Shaping a nanobody against phosphoglycolate phosphatase

The target is phosphoglycolate phosphatase: MTPALAIFDCDGVLVDSEGPTNALLADDLRAHGLDVPGPQIPALFVGGTMEGVFHKARAMGAALPDDWVDRFYGRMFARLADGVPMIDGVGAVLDALETRGVAIWVASNGPMAKMEITLTPHGLWDRFAGRILSRDDFAPKPAPDMVLHALAANGTDKAQAVMIDDSPTGCGAGIAAGIRTIGYAAETDPDRLRAAGVEIARSMPELAAMLDLPTG

The starting design is a nanobody: EVQLLESGGGEVQPGGSLRLSCAASGFSLRWFSMSWYRQAPGKQREWVSYINHLGTTRYAESVKGRFTISRDNAKNTLYLQMSSLRAEDTAVYYCAKGADIFDFGGPGGGVDVWGQGTLVTVKP

A model of the two together, with the target as the first chain:
């Protein structure tokens, strides 16, 4: 069934900011004497802060200067501003939804400033204008607050809405709000999302089919 | 360790002014969205204002035009200048560090850090 409201996560669903920033960190650490491949960065530093990364990387042999954290944040913002890719196929899904008159919204645990940087090069910042929700203003996922706000603002019944998120935390927000929730698992291990009891889409064409949208 | 310490609360007459401070340690606040929240007796904590790393500010409608959020990156301190105070502004005020734009995931990822709060009392 095609919904009346579709609420999208940002990172991992609309844009891939994690790949480029993990690659930037891996390149930076390699330049300072610690060779960690980009895909291994999340597991190595899970649950950490950038200050924690600094201390752990130095303990592992990286020759990081004392002002590295501050410099790296600057490099990270500059890298995001150079542009990060859209998730493959999501543009077609958004187009199909809007052609059908479906309201599209964003609900993210990331700061609003990051979404402005990553969405603007794709025209998505303006396309979603007024419908972008962030933990800057709302209780973060898995709390349902952003989802409930979108439902109320759009005047949409829970039965007519869908949440699309690539994390257990984001899927938890959709479940807590009582709406259909689809875990997007193209890059994420689907077993992490199956434990939440949500439907799984492994590609944007598969998501489109699940929403009764034309593929292609 | 990341810590936030609010100060500057107190008693004030209606129409008066106060300036709240939030000293941050263990991180550089310049790279984060920083927020003020408040909790009146018997009510849920509510958002008041934020400032992002670019200096962009936003305000709850109830305080717009009366409160100004700012920061001093050199002192690693967040401020809330409150003016034209009203009885309904009586609350414990909290500062909060927003989520890191760099998220590694895992247990506790994206955990907000809150201060212990500072009480503002506007006399009836």
């Amino acid at each position: 069934m095609t919904p009346a409201l579709a609420i999208f996560d940002c990172d991992g669903v609309l844009v891939d900011s994690e790949g480029p920033t993990n690659a930037l960190l891996a390149d930076d650490l390699r330049a300072h004497g610690l060779d960690v491949p980009g895909p291994q960065i999340p597991a190595l530093f899970v649950g950490g802060t950038m200050e924690g990364v600094f201390h752990k990387a130095r303990a592992m042999g990286a020759a990081l200067p004392d002002d590295w954290v501050d410099r790296f944040y600057g490099r990270m913002f500059a890298r995001l501003a150079d542009g990060v890719p859209m998730i493959d196929g999501v543009g077609a899904v958004l187009d199909a939804l809007e052609t059908r008159g479906v309201a599209i919204w964003v609900a993210s645990n990331g700061p609003m400033a990051k979404m402005e940087i990553t969405l603007t090069p794709h025209g998505l910042w303006d396309r979603f204008a007024g419908r972008i929700l962030s933990r800057d203003d709302f209780a973060p996922k898995p709390a349902p607050d952003m989802v409930l706000h979108a439902l109320a603002a759009n005047g949409t019944d829970k039965a007519q809405a869908v949440m699309i998120d690539d994390s257990p935390t984001g899927c938890g927000a959709g479940i807590a709000a009582g709406i259909r929730t689809i875990g997007y698992a193209a890059e994420t291990d689907p077993d992490r999302l199956r434990a939440a009891g949500v439907e799984i889409a492994r590609s944007m064409p598969e998501l489109a089919a699940m929403l009764d949208l034309p593929t292609g | 360790e990341v810590q936030l310490l609010e100060s500057g609360g107190g008693e004030v007459q209606p129409g008066g002014s106060l300036r709240l401070s939030c000293a941050a340690s263990g991180f550089s606040l310049r790279w984060f969205s920083m927020s003020w929240y408040r909790q009146a007796p018997g009510k849920q904590r509510e958002w008041v204002s934020y400032i992002n790393h670019l200096g962009t500010t936003r305000y709850a409608e109830s305080v717009k035009g009366r409160f100004t959020i700012s920061r001093d990156n050199a002192k690693n301190t967040l401020y809330l200048q409150m003016s034209s105070l009203r009885a309904e502004d009586t609350a414990v005020y909290y500062c909060a560090k927003g989520a890191d734009i760099f998220d590694f995931g895992g247990p506790g990822g994206g955990v907000d850090v809150w201060g212990q709060g500072t009480l503002v009392t506007v006399k009836p």

Numbering runs sequentially along each chain, with no antibody scheme. In the binder's CDR1 loop, Trp31 lies against a target helix bearing Asp70, Tyr73, Gly74 and Phe77. His53 of CDR2 also meets that helix. CDR3 sets Ile101, Phe102 and Phe104 against largely hydrophobic surfaces, while its Asp100 hydrogen-bonds to target Tyr73.

All structures here are computer models, and all binding outcomes are predicted from them rather than measured. Each trial makes replacements in the parent, the best binder so far.

1. Problem: Asn52 grazes target Ala113. What does serine in place of Asn52 do? Solution: The variant is a poorer predicted binder, and the parent stays. It cannot be placed reliably on the target, and so faint an original contact does not explain why.

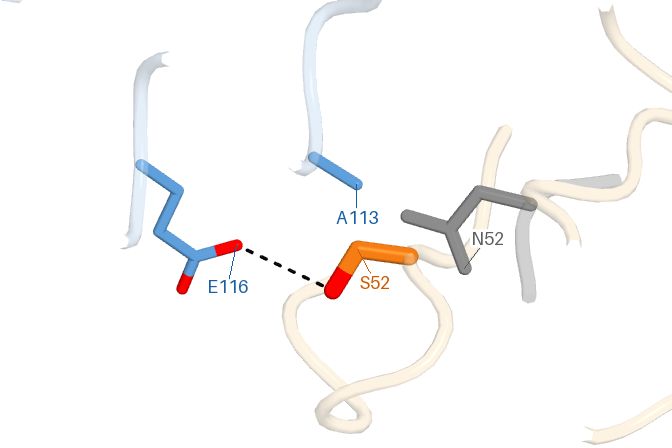
Serine in place of Asn52 near target Ala113 and Glu116, with the old side chain gray, the new one orange and target residues blue. Only one of the repeated predictions is pictured each time, with dashes for its possible hydrogen bonds; a bond that most other predictions lack is treated as absent in the text.

2. Problem: Ile101 rests against target Met76, Phe77, Pro111 and Lys114, and its backbone hydrogen-bonds to that lysine. How does glycine in its place fare? Solution: It comes out far behind in the prediction and is dropped. No dependable pose emerges, probably because glycine leaves a hydrophobic space empty and loosens the loop.

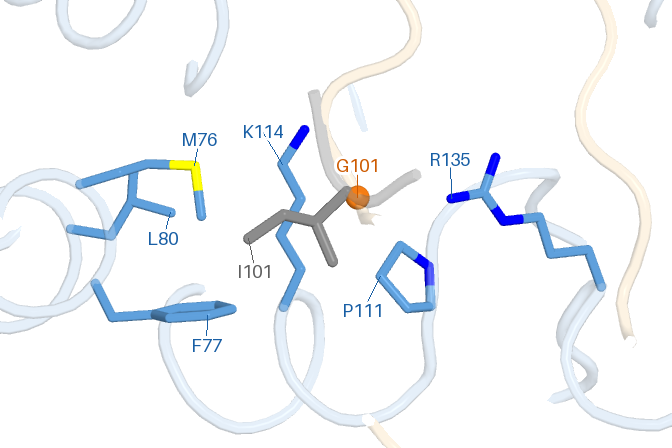
Glycine in place of Ile101, with target Met76, Phe77, Pro111 and Lys114.

3. Problem: Ser33 lightly brushes target Pro111 and Asp136. What follows from glycine in its place? Solution: The replacement is predicted to diminish binding greatly, so serine stays. The binder's position becomes uncertain. Ser33 may support the loop's shape, since its contacts hardly account for the loss.

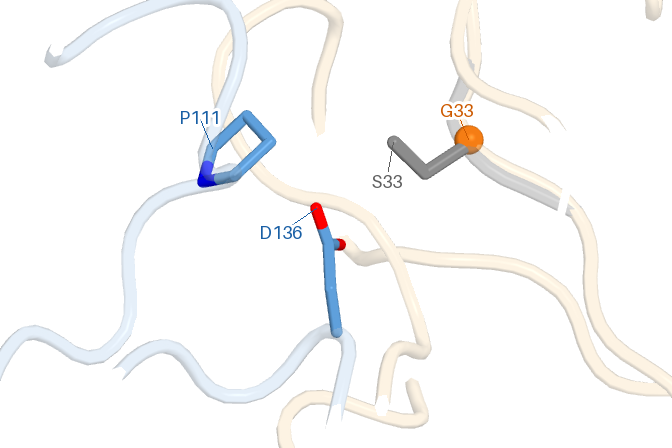
Glycine in place of Ser33, overlaid on the parent's pose beside target Pro111 and Asp136.

4. Problem: Phe27 only just reaches target Glu51. Does asparagine in its place help? Solution: This is a poorer predicted binder and is set aside. The model finds no convincing fit, perhaps because the ring normally braces CDR1 from within.

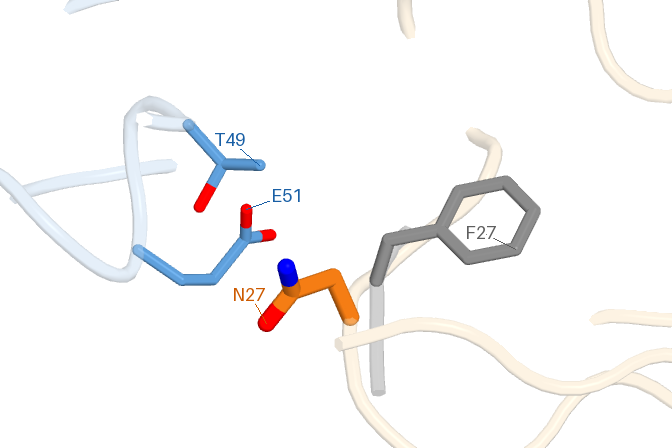
Asparagine in place of Phe27, overlaid on the parent's pose beside target Thr49 and Glu51.

5. Problem: Phe102 nestles against target Thr21, Leu25, Met50 and Met76. What about leucine in its place? Solution: Leucine comes out behind in the prediction, and phenylalanine stays. The pose is unresolved. Although hydrophobic, leucine probably fills this site less fully than a broad ring.

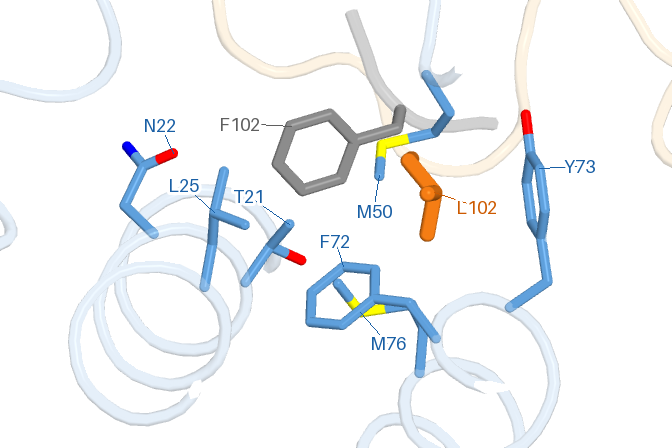
Leucine in place of Phe102, with target Thr21, Leu25, Met50 and Met76.

6. Problem: His53 leans on target Phe77. What does proline in its place do? Solution: It is predicted to boost binding, and the variant becomes the parent. Proline keeps the Phe77 contact as the pose shifts. Binder Leu54 gains target Ile117, and binder Phe102 gains target Tyr73 and Phe77. In exchange, binder Ala99 leaves target Arg135, and binder Ile101 loses target Met76 and its hydrogen bond to Lys114. Proline may stiffen CDR2 in a shape that improves nearby packing.

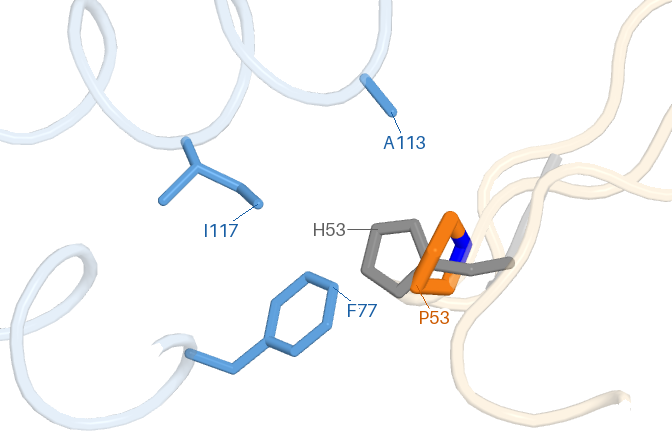
Proline in place of His53, with target Phe77, Ala113 and Ile117.

7. Problem: Ala99 now has no lasting contact with the target. How does proline in its place fare? Solution: The result is a poorer predicted binder, so the parent stands. Proline makes no steady contact either, and in this setting it may constrain the loop for no return.

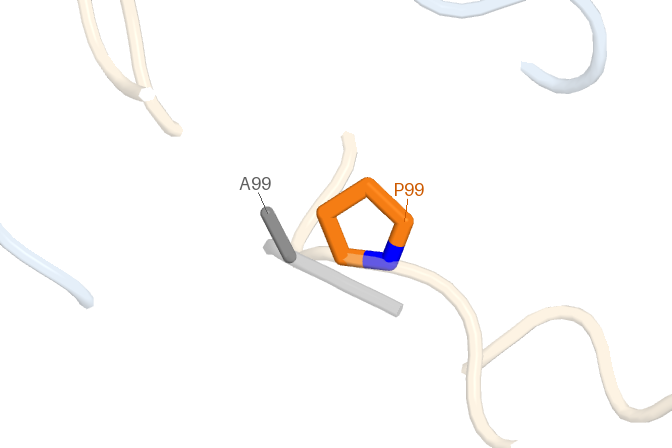
Proline in place of Ala99, with no target residue near enough to draw.

8. Problem: Asn52 and Thr56 skim target Glu116, Pro53 meets target Phe77, and Ile101 contacts target Phe77, Pro111 and Ala113. What happens with isoleucine in place of Asn52, leucine in place of Pro53, histidine in place of Thr56 and tryptophan in place of Ile101? Solution: The set comes out far behind in the prediction and is discarded. No trustworthy pose is found. Added bulk may crowd the interface, but no single replacement can be blamed.

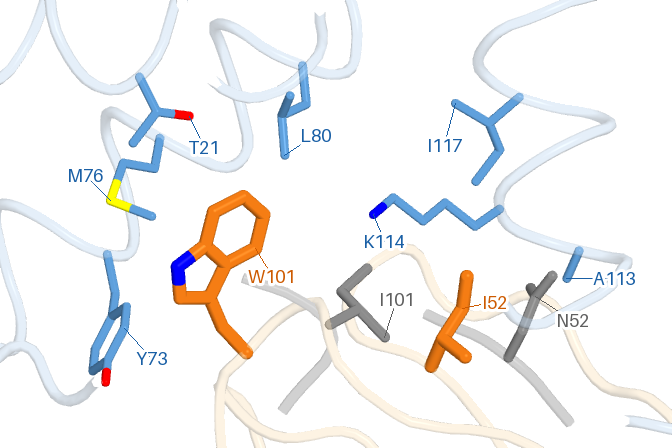
Tryptophan in place of Ile101 and isoleucine in place of Asn52, with target Tyr73, Met76, Ala113 and Lys114.

9. Problem: Pro53 sits against target Phe77. What does isoleucine in its place do? Solution: It is predicted to diminish binding, and proline stays. Isoleucine still meets Phe77, but binder Phe102 trades target Tyr73 and Phe77 for Thr21, and binder Trp31 loses its packing against target Asp70. This suggests that proline's shape matters more here than hydrophobicity alone.

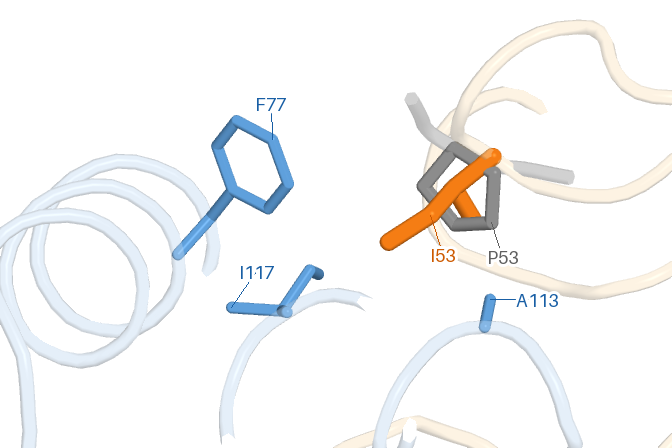
Isoleucine in place of Pro53, with target Phe77, Ala113 and Ile117.

10. Problem: Arg58 makes no consistent contact with the target. What comes of glycine in its place? Solution: The variant is a far poorer predicted binder and is dropped. Its placement is uncertain, and contacts offer no explanation. Glycine might weaken the strand beside CDR2.

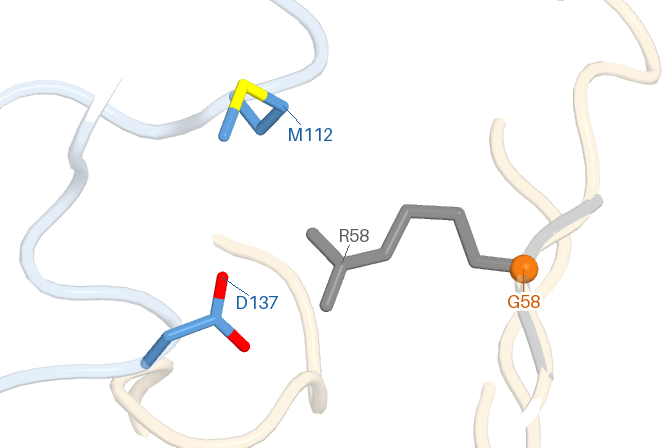
Glycine in place of Arg58, overlaid on the parent's pose beside target Met112 and Asp137.

11. Problem: Arg58 has no steady partner, Asp100 packs against and hydrogen-bonds to target Tyr73, and Pro107 and Gly109 graze target Arg135. What about asparagine in place of Arg58, methionine in place of Asp100, and aspartate in place of both Pro107 and Gly109? Solution: Together they are predicted to diminish binding sharply, and the parent stands. No reliable pose results. Losing the Tyr73 hydrogen bond is one possible cause, though the trial does not isolate it.

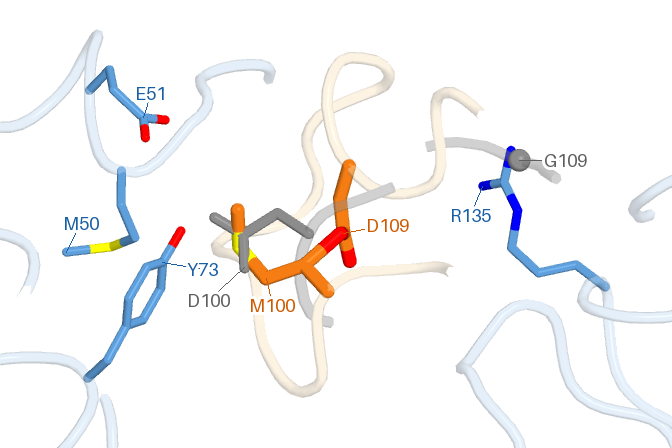
Methionine in place of Asp100 and aspartate in place of Gly109, with target Met50, Glu51, Tyr73 and Arg135.

12. Problem: Leu54 contacts target Ile117, and Ile101 contacts target Phe77, Pro111 and Ala113. Phe102 lies among target Met50, Tyr73, Met76, Phe77 and Leu80, and Phe104 among target Leu25, Ile41, Phe45, Met50 and Val53. What follows from aspartate in place of Leu54, proline in place of Ile101, asparagine in place of Phe102 and tyrosine in place of Phe104? Solution: This far poorer predicted binder is set aside. It has no clear pose, plausibly because several polar groups now face hydrophobic surfaces.

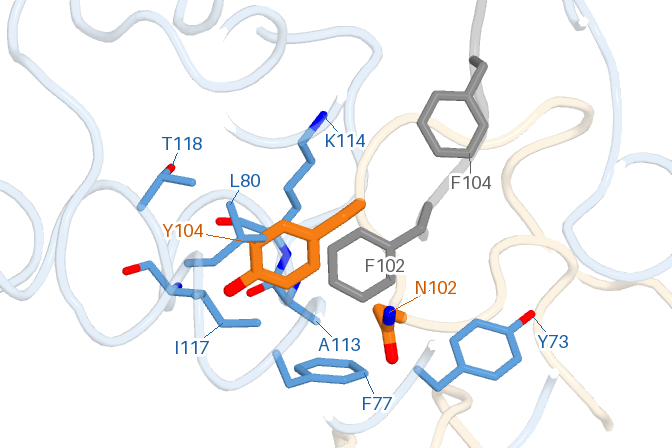
Tyrosine in place of Phe104 and asparagine in place of Phe102, overlaid on the parent's pose with target Tyr73, Phe77 and Leu80.

13. Problem: Trp31 hydrogen-bonds to target Asp70 and, like Phe102, lies against target Tyr73 and Phe77. Leu54 meets target Ile117, and Pro107 brushes target Arg135. What happens with isoleucine in place of Trp31, tyrosine in place of Leu54, leucine in place of Phe102 and tryptophan in place of Pro107? Solution: The combination comes out far behind in the prediction and is dropped. The model cannot settle on a fit. Leucine at 102 was unfavorable alone in trial 5, and removing a second ring from the same helix face may compound the loss.

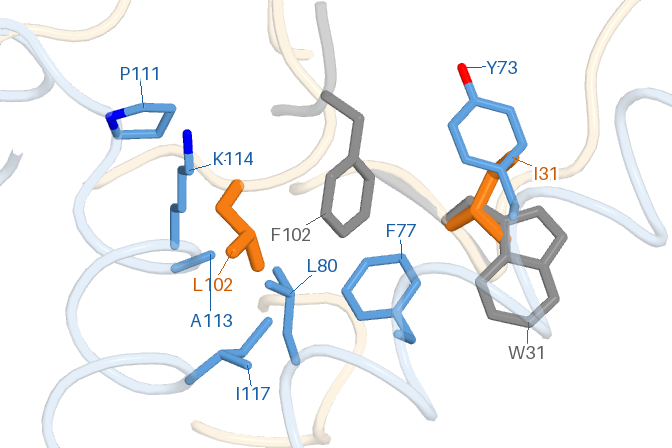
Leucine in place of Phe102 and isoleucine in place of Trp31, overlaid on the parent's pose with target Tyr73, Phe77 and Leu80.

14. Problem: Phe104 spans target Leu25, Ile41, Phe45, Met50 and Val53. How does valine in its place fare? Solution: Valine gives a poorer predicted binder and is not kept. It reaches only target Phe45 and Met50, and binder Trp31 loses packing against target Asp70. Valine seems too short to cover this patch.

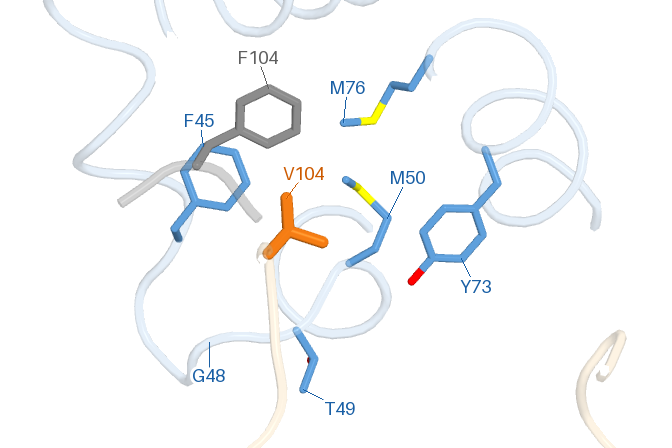
Valine in place of Phe104, with the parent overlaid on the new pose near target Phe45, Gly48 and Met50.

15. Problem: Gly106 skims target Gly47. What does lysine in its place do? Solution: Predicted binding is about unchanged, and the parent stays. Lysine finds no lasting partner and probably points into solvent.

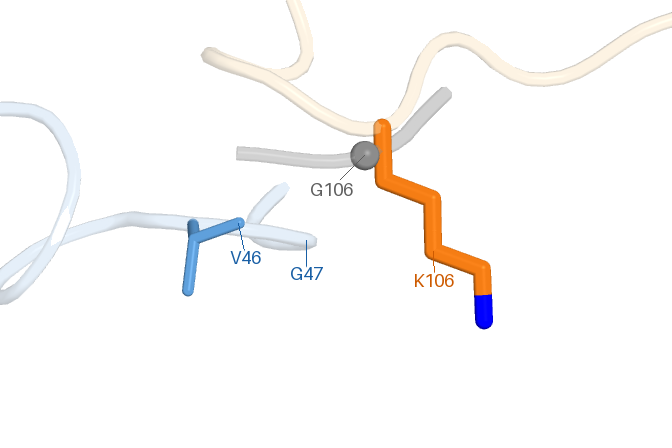
Lysine in place of Gly106, with target Val46 and Gly47.

16. Problem: Phe32, Thr56, Asp103 and Gly106 make glancing contact with target Tyr73, Glu116, Gly48 and Gly47, respectively. What about tyrosine in place of Phe32, asparagine in place of Thr56, and serine in place of both Asp103 and Gly106? Solution: The set comes out behind in the prediction and is discarded. Tyr32 packs against target Tyr73, and Ser103 grazes target Pro111. Tyr32, Asn56 and Ser106 hydrogen-bond to target Glu51, Glu116 and the Asp136 backbone, respectively. However, the pose shifts: binder Asp100 loses its hydrogen bond to target Tyr73, and binder Trp31 and Phe104 lose packing against target Asp70 and Val53. The new bonds apparently do not repay these losses.

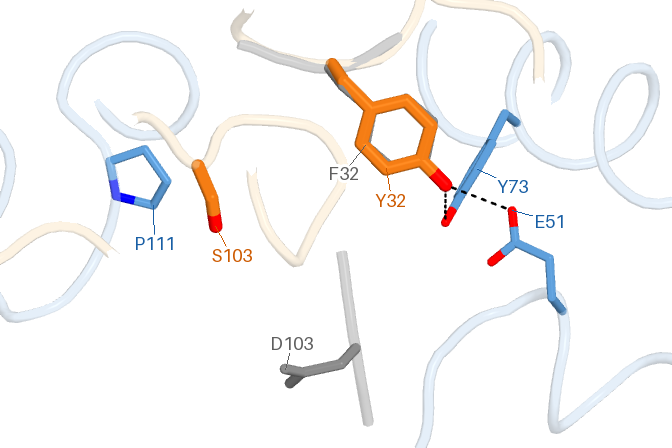
Serine in place of Asp103 and tyrosine in place of Phe32, with the parent overlaid on the new pose near target Glu51, Tyr73 and Pro111.

17. Problem: In the present parent, Asn52 just reaches target Glu116. What does serine in its place do here? Solution: The variant is a better predicted binder and becomes the parent. Ser52 hydrogen-bonds to target Glu116 and binder Pro53 gains target Ala113, although binder Trp31 loses packing against target Asp70. The same replacement fell behind in trial 1, so the shift that came with Pro53 probably brings the short hydroxyl side chain within reach of the glutamate.

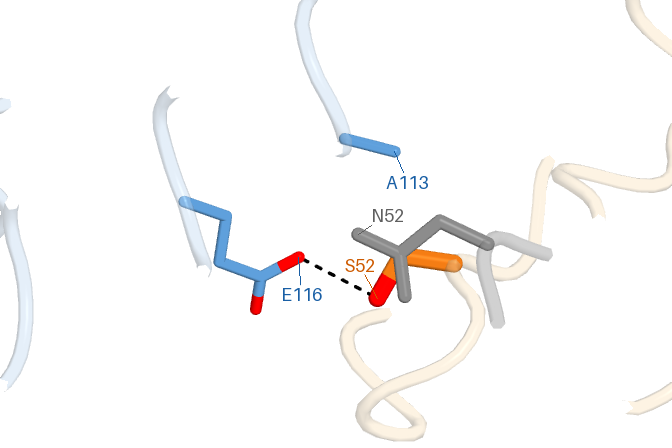
Serine in place of Asn52, with target Ala113 and Glu116.

18. Problem: Ala99 lacks a steady contact, while Asp103 now forms a salt bridge with target Arg135. Gly106 and Pro107 brush that arginine, and Gly106 also brushes target Gly47. What follows from proline in place of Ala99, phenylalanine in place of Asp103, and aspartate in place of both Gly106 and Pro107? Solution: The set comes out ahead in the prediction and is kept. In a shifted pose, Phe103 covers target Phe45, Gly48, Thr49, Met50 and Val53, and Asp107 takes over the salt bridge. Pro99 meets target Pro111, and Asp106 grazes target Pro140. Binder Phe104 moves from target Leu25 and Ile41 to target Gly110 and Pro111. Binder Gly109 gains a backbone hydrogen bond with target Arg135, while binder Asp100 loses one to the target Met50 backbone. The loop seems to gain hydrophobic coverage while keeping its charge pairing, but the credit belongs to the group, especially as Pro99 alone fell behind in trial 7.

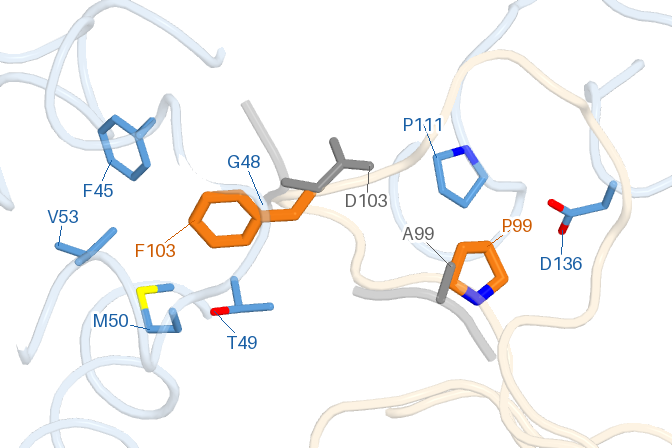
Phenylalanine in place of Asp103 and proline in place of Ala99, with target Phe45, Met50, Val53 and Pro111.

The best design carries Ser52, Pro53, Pro99, Phe103, Asp106 and Asp107, and is a far better predicted binder than the start: EVQLLESGGGEVQPGGSLRLSCAASGFSLRWFSMSWYRQAPGKQREWVSYISPLGTTRYAESVKGRFTISRDNAKNTLYLQMSSLRAEDTAVYYCAKGPDIFFFGDDGGGVDVWGQGTLVTVKP

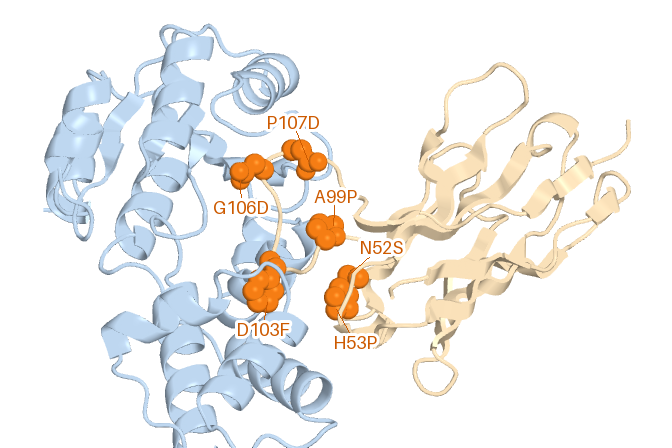
The whole final complex, with the target pale blue, the binder pale orange and side chains that differ from the start as orange spheres.

The predictions favor a hydrophobic center on the binder: aromatic Trp31 and Phe102 against target Tyr73 and Phe77, branched Ile101 between target Phe77 and Pro111, and a ring on the target's Phe45, Met50 and Val53 patch. Binder Phe103 finally supplies that ring, with Phe104 beside target Pro111. Proline is the preferred residue among those tried at binder position 53.

Around this center, they favor matched polar partners: binder Asp100 for target Tyr73, binder Ser52 (alongside Pro53) for target Glu116, and a CDR3 aspartate for target Arg135. They disfavor shrinking the central hydrophobic side chains, adding outer hydrogen bonds at the cost of established contacts, and stripping binder Phe27, Ser33 or Arg58 merely because they have little contact with the target.